The target is a DUF190 domain-containing protein from Nitrososphaerota.

Target sequence: MQMDCGSFKIKKLKNSLKYYLPRVEGYLEVIKQLSAEFQGMSLIEFDGYFENKIEPAKYVMAEVHLDILDENKIIEQANCIRTQLNQKSLAIQINNELILVDGN

Starting antibody Fv, numbered sequentially along each chain: VH: EVQLVQSGAEVKKPGSSVKVSCKASGGNFSKDATSWVRQAPGQGLEWMGVIVVSFDIINYAQKFQGRVTITADESTSTAYMELSSLRSEDTAVYYCARASADGSSVGELLYWGQGTLVTVSS VL: NFMLTQPHSVSESPGKTVTISCTRSSGNIRGNTVQWYQQRPGSAPTTVIYDNNKRPSGVPDRFSGSIDSSSNSASLTISGLKTEDEADYYCQSATLSYTLFVFGGGTKLTVL

Predicted complex (target, then binder):
Amino acid sequence: MQMDCGSFKIKKLKNSLKYYLPRVEGYLEVIKQLSAEFQGMSLIEFDGYFENKIEPAKYVMAEVHLDILDENKIIEQANCIRTQLNQKSLAIQINNELILVDGN
Amino acid sequence: EVQLVQSGAEVKKPGSSVKVSCKASGGNFSKDATSWVRQAPGQGLEWMGVIVVSFDIINYAQKFQGRVTITADESTSTAYMELSSLRSEDTAVYYCARASADGSSVGELLYWGQGTLVTVSS
Amino acid sequence: NFMLTQPHSVSESPGKTVTISCTRSSGNIRGNTVQWYQQRPGSAPTTVIYDNNKRPSGVPDRFSGSIDSSSNSASLTISGLKTEDEADYYCQSATLSYTLFVFGGGTKLTVL
């Protein structure tokens, strides 16, 4: 008996993008806004240590994969997110590079 | 600096396919993004898909997934859009439009072709 | 996914100023850039604004674009209206993934 799984096509999503969002006031609205930009998004809640703090801060990592990655536009949007969350700094990761978007 | 010249008008029967060409002069054909946009009579603009040749990236609007094929030929600086299983509601003017890799982002359509009327009738 | 909503028509007299709105239904209007296209009857669209407020070469400075984050909208403003400005105007944006480009429904500008 011969099994036939049918024909198939693939699409490679060569780029990854991660947003490291502190779970502060407004972060759920940011997640909602991101979902309007990306069809698929994985969310992982985690605790992270930042600067000299003894206790971890609470974060969510939003991860997406995409084929077209416009780095400048993503960094501009990350700065808007930073401002929206009232943060001095926001971390994103584009592929293997961690990018810190700092306010003036 | 970029000019886009499209193939001529076509009349097609339901169930057939059409392939529209878009020849570019100027710009960087392989790095520039080329989108296809259609407009049914009396209607607005509707995006169909985008190709970036140098990265072998093609994104299709979900509505056309499975019926549209976007390709390119670097040697002639020509992009193609093929729409299969044509219906009367596919009657529209089909445009190619280009974003410049040097001056804009993929989503910023700076240059437009003249349009190609495709009429689908029995 | 999101929609862009424009008024169906606007009209104004020559020499006056008109503003055409473009409201984004979900996500943030600043999620990506907004473009504006002019289309005269029987002609292909031409780009009058890109990247929110930039004009391509040859577009008169009486065309301007703006973003209002509080109303989640973009606007095209045309001052010193001329009869040649009578056309359909479309706003457009894209998701940051560039898997969807969205056009507004279009606005017919009549110059009386």

All structures and binding effects here, however plausible, are computed rather than measured.

Q: With the starting design as the baseline, what does mutating VL Tyr98 to Asn, in CDR-L3, do?

A: Predicted affinity falls sharply, and the baseline stays. The tyrosine rests against target Ile68 and Asp70 and hydrogen-bonds to the latter. The variant cannot be placed reliably on the target, plausibly because asparagine has neither the ring's surface nor its reach.

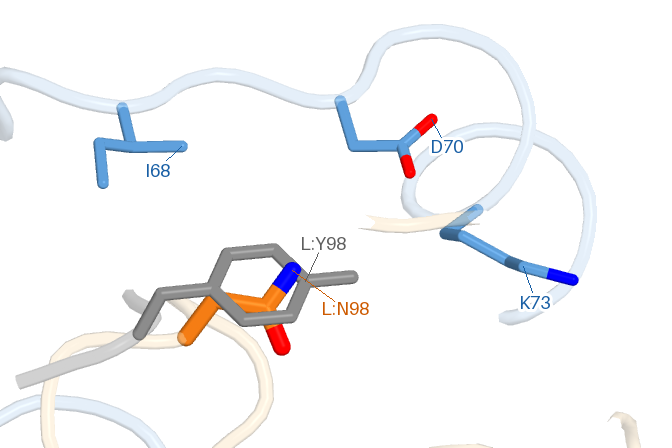
VL Tyr98 to Asn overlaid on the baseline pose, with the old side chain gray, the new one orange, and target Ile68, Asp70 and Lys73 blue. Here and below, any dashes link polar atoms that lie close in one sampled model; a bond that most other predictions lack is treated as absent in the text.

Q: What happens when VL Leu96 to Lys is paired with VL Tyr98 to Asp, both in CDR-L3?

A: The pair comes out far behind in the prediction and is dropped. VL Leu96 lies against target Phe38, Lys73 and Gln77, with a backbone hydrogen bond to Glu37. No dependable binding mode emerges for the variant. Charges may be poor substitutes for these largely nonpolar side chains, though this step cannot apportion the loss.

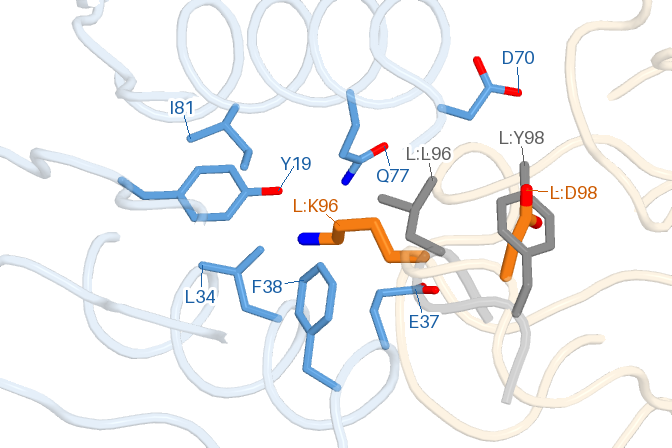
VL Leu96 to Lys and Tyr98 to Asp overlaid on the baseline pose, near target Glu37, Phe38, Asp70 and Gln77.

Q: How does CDR-L3 respond to VL Ala94 to Lys with VL Tyr98 to Trp?

A: Predicted binding is greatly reduced, so neither mutation is kept. VL Ala94 only grazes target Glu37, and the variant's placement is uncertain. Tryptophan is aromatic but bulkier than tyrosine and lacks its hydroxyl, which may matter, as may the added lysine.

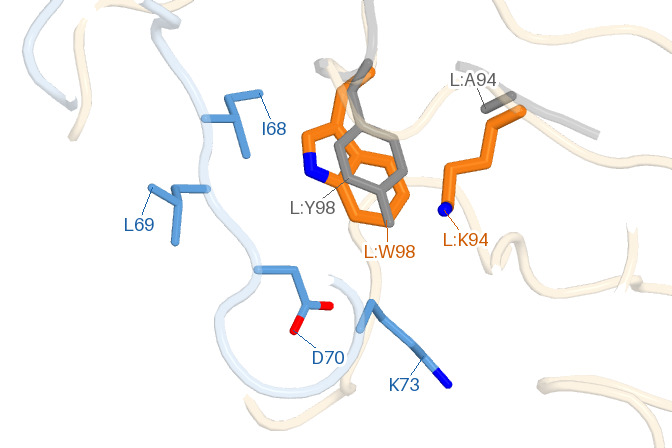
VL Ala94 to Lys and Tyr98 to Trp, with target Ile68, Leu69, Asp70 and Lys73.

Q: What is the effect of VL Thr33 to Gln, in CDR-L1?

A: Predicted binding is essentially unchanged, and the baseline keeps threonine. Either side chain leans on target Lys73. Elsewhere, VH Ser105 trades its contact with that lysine for a hydrogen bond to target Asp70, and VH Glu108 loses its salt bridge to the lysine. These shifts may roughly cancel.

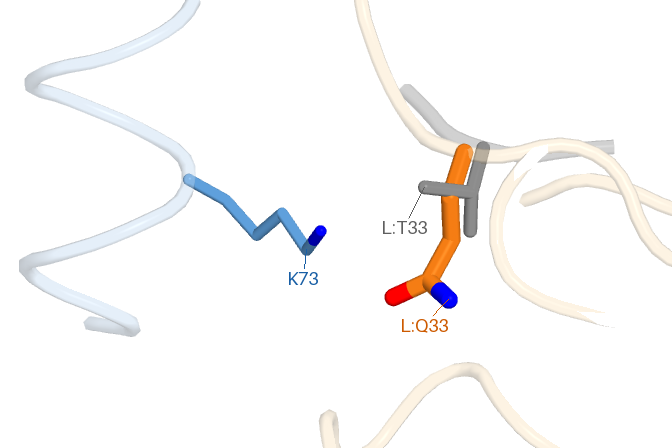
VL Thr33 to Gln beside target Lys73.

Q: What follows from VL Ser97 to Asp, in CDR-L3?

A: Predicted affinity rises, making this the new baseline. The serine hydrogen-bonds to the backbone of target Glu37; aspartate instead bonds to the backbone of target Gln39 and nestles against Phe38 and Leu66. VL Thr99 also gains packing and a hydrogen bond with target Gln39, while VL Leu96 reaches target Ile74. A carboxylate is a good acceptor for a backbone NH, and this one may seat the whole loop more snugly.

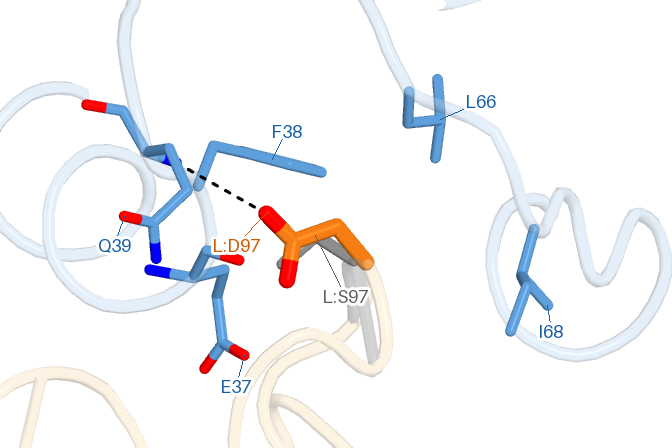
VL Ser97 to Asp among target Glu37, Phe38, Gln39 and Leu66.

Q: What about VL Asp97 to Met at the same site?

A: This variant is predicted to bind far more weakly, so aspartate stays. The complex has no trustworthy geometry, but methionine is longer and a poor hydrogen-bond acceptor, and probably cannot keep the link to the backbone of target Gln39.

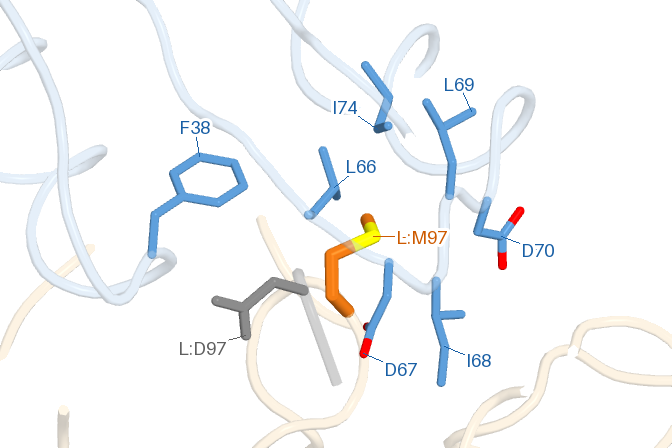
VL Asp97 to Met overlaid on the baseline pose, near target Phe38, Leu66 and Ile68.

Q: How do VL Ala94 to Lys and VL Tyr98 to Asn fare together?

A: Predicted affinity is lower, and both are set aside. The lysine, like alanine, only brushes target Glu37. The asparagine skims target Asp67 and Ile68, without tyrosine's packing or its hydrogen bond to target Asp70. VH Val106 loses its hold on target Ile68, as do VH Glu108 and VL Leu96 on target Lys73. New hydrogen bonds from VL Asn32 and Asp97 to target Glu37, and contact between VH Phe55 and target Ile68, apparently do not compensate.

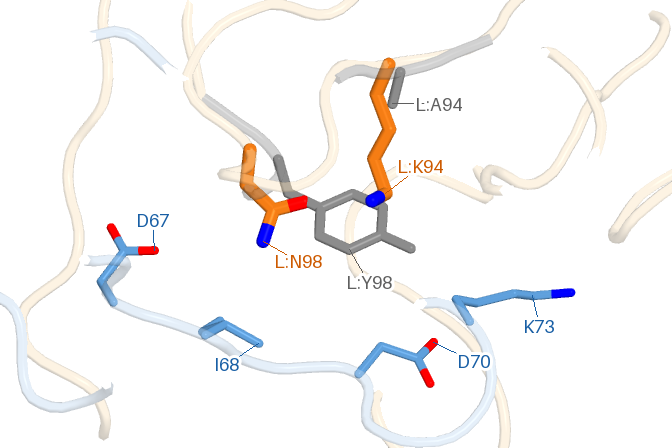
VL Ala94 to Lys and Tyr98 to Asn, with target Asp67, Ile68 and Asp70.

Q: What does VL Asp97 to Gln do?

A: Predicted affinity falls steeply, leaving the baseline as it is. Glutamine can form hydrogen bonds, yet the variant finds no settled position. The spot beside target Phe38, Gln39 and Leu66 seems to favor aspartate's shorter length, its charge, or both.

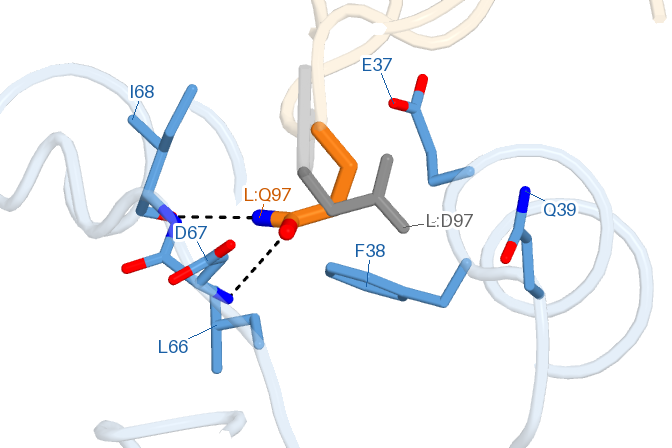
VL Asp97 to Gln, with target Phe38, Gln39 and Leu66.

Q: What results from VH Asn59 to Met, in CDR-H2, plus VL Leu96 to Tyr?

A: Predicted binding is much reduced, and the pair is discarded. Methionine lacks the amide of VH Asn59, which hydrogen-bonds to target Lys11, and tyrosine may be too large for the leucine's place among target Phe38, Lys73 and Ile74. With no reliable structure, either could be responsible.

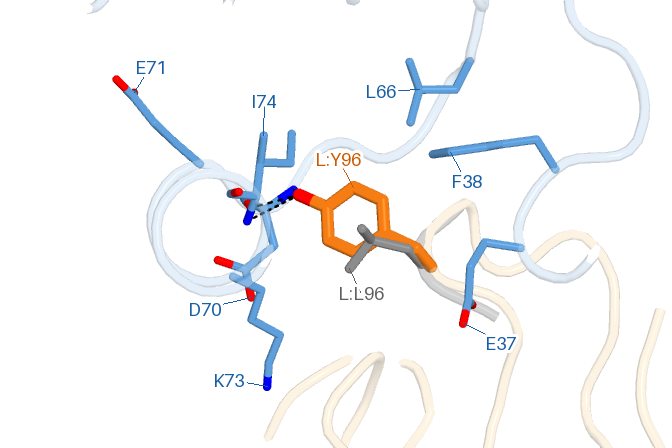
VL Leu96 to Tyr, with target Glu37, Phe38, Lys73 and Ile74.

Q: How does VL Tyr98 to Asp behave on its own?

A: It comes out far behind in the prediction, so tyrosine remains. The variant's contacts cannot be assigned. As with asparagine, a short polar side chain probably cannot cover target Ile68 and Asp70, and the latter may also repel the new carboxylate.

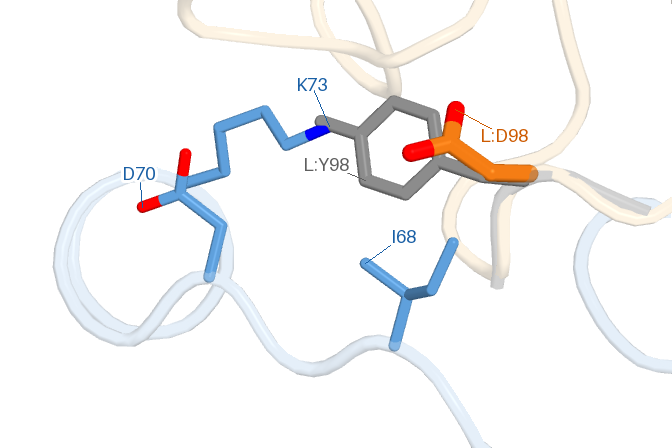
VL Tyr98 to Asp, with target Ile68, Asp70 and Lys73.

Q: What comes of VH Val106 to Leu, in CDR-H3?

A: The design is predicted to bind more weakly, and valine is retained. Valine sits firmly against target Ile68, whereas leucine only skirts Ile68 and Asp70. The salt bridge from VH Glu108 to target Lys73 disappears, along with the contact of VL Leu96 with target Ile74. Both side chains are hydrophobic, so shape is the likely issue.

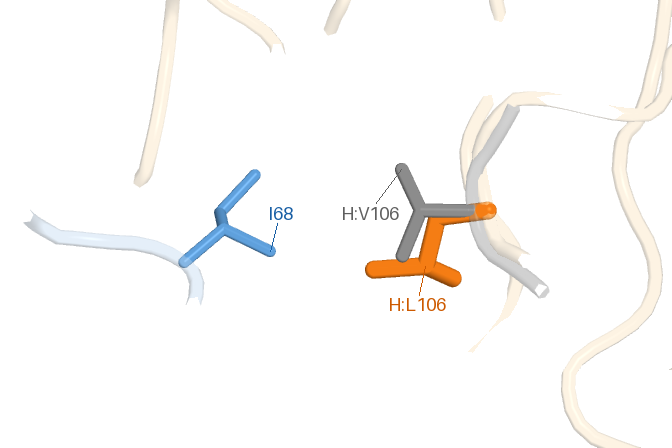
VH Val106 to Leu beside target Ile68.

Q: What happens with VH Phe55 to Glu, in CDR-H2, and VL Ser26 to Ile, in CDR-L1?

A: Predicted affinity is higher, and both enter the baseline. The phenylalanine has no lasting target contact, while the glutamate makes a backbone hydrogen bond with target Lys14. VL residue 26 hardly meets target Ala36 in either form. An acidic residue near a lysine is a plausible benefit, but the step does not isolate it.

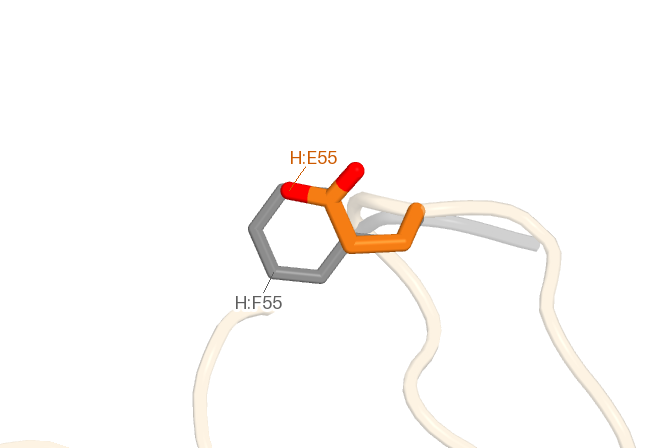
VH Phe55 to Glu, with no target residue near enough to be drawn.

Q: How do VH Val52 to Ile, in CDR-H2, and VL Gly31 to Ser, in CDR-L1, affect the design?

A: Predicted binding is improved, and the pair is carried forward. Isoleucine's extra carbon turns a glancing touch on target Ile68 into close packing. Serine hydrogen-bonds to target Glu37, which glycine only approaches, and VL Ile26 settles onto target Ala36. Either mutation could explain the gain, which comes although VH Ser105 and Glu108 let go of target Lys73 and VL Asn28 leaves target Gln33.

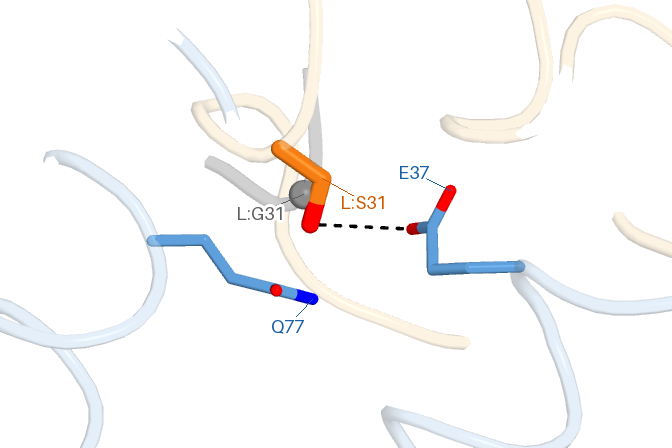
VL Gly31 to Ser, with target Glu37 and Gln77.

Q: What is the effect of VL Ile26 to Met with VL Asn32 to Gly, both in CDR-L1?

A: Predicted affinity falls, and the baseline holds. Methionine keeps only a trace of isoleucine's contact with target Ala36, and glycine gives up asparagine's packing against target Lys73. Either loss may count, and glycine may also loosen the loop.

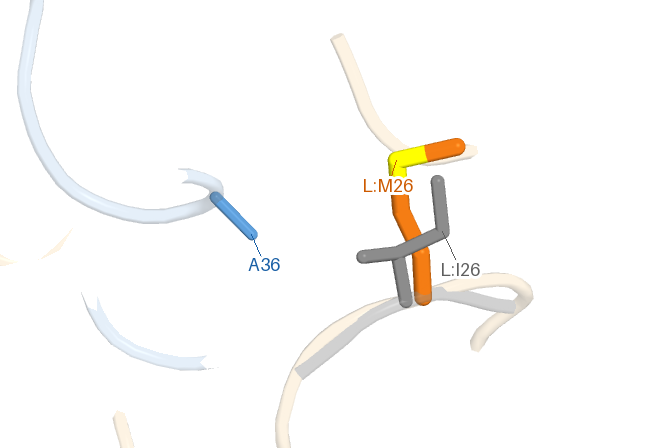
VL Ile26 to Met beside target Ala36.

Q: What about VH Gly107 to Ala, in CDR-H3, with VL Ile26 to Ser?

A: This variant comes out ahead in the prediction and becomes the baseline. The mutated residues' own contacts do not explain why: VH residue 107 has no steady target contact either way, and the restored serine touches target Ala36 less than isoleucine does. Backbone hydrogen bonds do appear between VH Ser104 and target Lys73, and between framework VL Asn1 and target Ala36. Alanine might stiffen CDR-H3, but it is not tested alone.

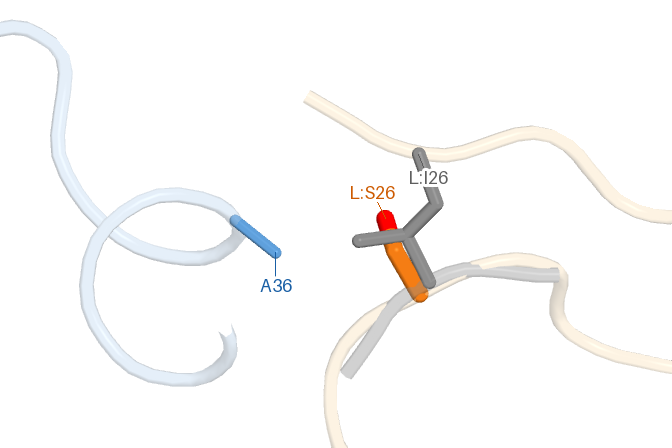
VL Ile26 to Ser beside target Ala36.

Q: How does VH Ile57 to Lys, in CDR-H2, combine with VL Leu96 to Lys?

A: Predicted affinity is far lower, and neither is adopted. The isoleucine covers target Asp67 and Ile68, and the leucine fits among target Glu37, Lys73, Ile74 and Gln77. No convincing complex forms, perhaps because burying a charge at either site costs more than the nearby acids repay.

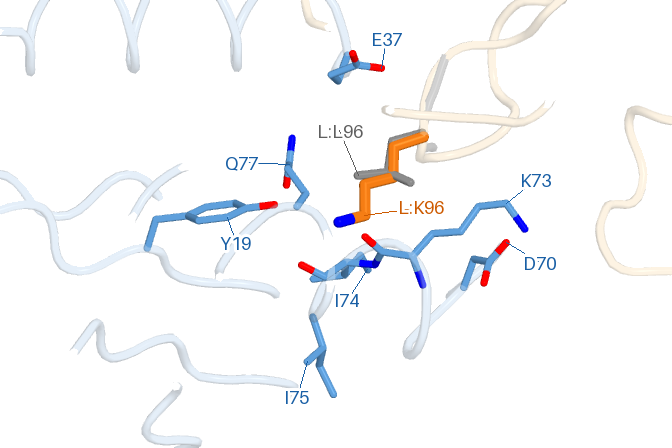
VL Leu96 to Lys overlaid on the baseline pose, near target Glu37, Lys73, Ile74 and Gln77.

Q: What do VL Thr95 to Lys and VL Asp97 to Pro do in CDR-L3?

A: The variant is predicted to bind much more weakly, so the baseline stands. The threonine rests on target Glu37, and the aspartate bonds to the backbone of target Gln39. The new arrangement is unclear, but proline's side chain cannot make that bond and may bend the loop, while lysine may crowd its neighbors.

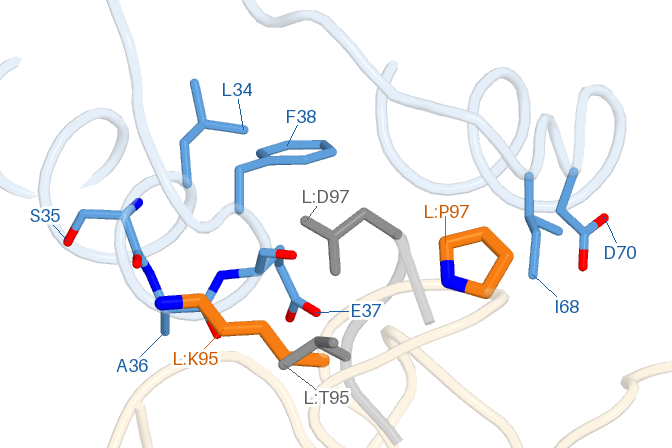
VL Thr95 to Lys and Asp97 to Pro overlaid on the baseline pose, near target Ala36, Glu37 and Phe38.

The best design overall carries VH Val52 to Ile, Phe55 to Glu and Gly107 to Ala, with VL Gly31 to Ser and Ser97 to Asp. Its predicted affinity is far higher than the starting design's, and its interface is modelled with confidence.

Its sequence: VH: EVQLVQSGAEVKKPGSSVKVSCKASGGNFSKDATSWVRQAPGQGLEWMGVIIVSEDIINYAQKFQGRVTITADESTSTAYMELSSLRSEDTAVYYCARASADGSSVAELLYWGQGTLVTVSS VL: NFMLTQPHSVSESPGKTVTISCTRSSGNIRSNTVQWYQQRPGSAPTTVIYDNNKRPSGVPDRFSGSIDSSSNSASLTISGLKTEDEADYYCQSATLDYTLFVFGGGTKLTVL

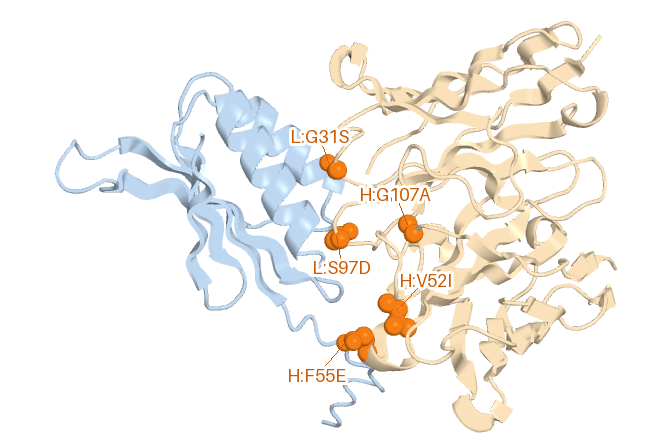
The whole final complex, with the target pale blue, the binder pale orange and side chains that differ from the start as orange spheres.

Against this target, the predictions favor a binder anchored by CDR-L3. That means leucine at VL 96 against the target helix bearing Lys73, Ile74 and Gln77, a short acceptor such as aspartate at VL 97 for the backbone of target Gln39, and tyrosine at VL 98 across target Ile68 and Asp70.

Around this core, the favored design surrounds target Ile68 with the beta-branched, hydrophobic VH Ile52, Ile57 and Val106. Polar partners meet the target's charges: VL Arg24 forms a salt bridge and VL Ser31 a hydrogen bond with target Glu37, while VH Asn59 bonds to target Lys11 and Asp67. VH Ile52, Glu55 and Ala107 and VL Ser31 are supported only as members of pairs, and the salt bridge from VH Glu108 to target Lys73 appears dispensable.

The predictions disfavor short polar residues at VL 98, longer neutral ones at VL 97 and leucine at VH 106. With less certainty, since the evidence comes from paired mutations, they also argue against lysine at VL 94, 95 or 96 or at VH 57, and against bulkier rings or proline in the CDR-L3 core.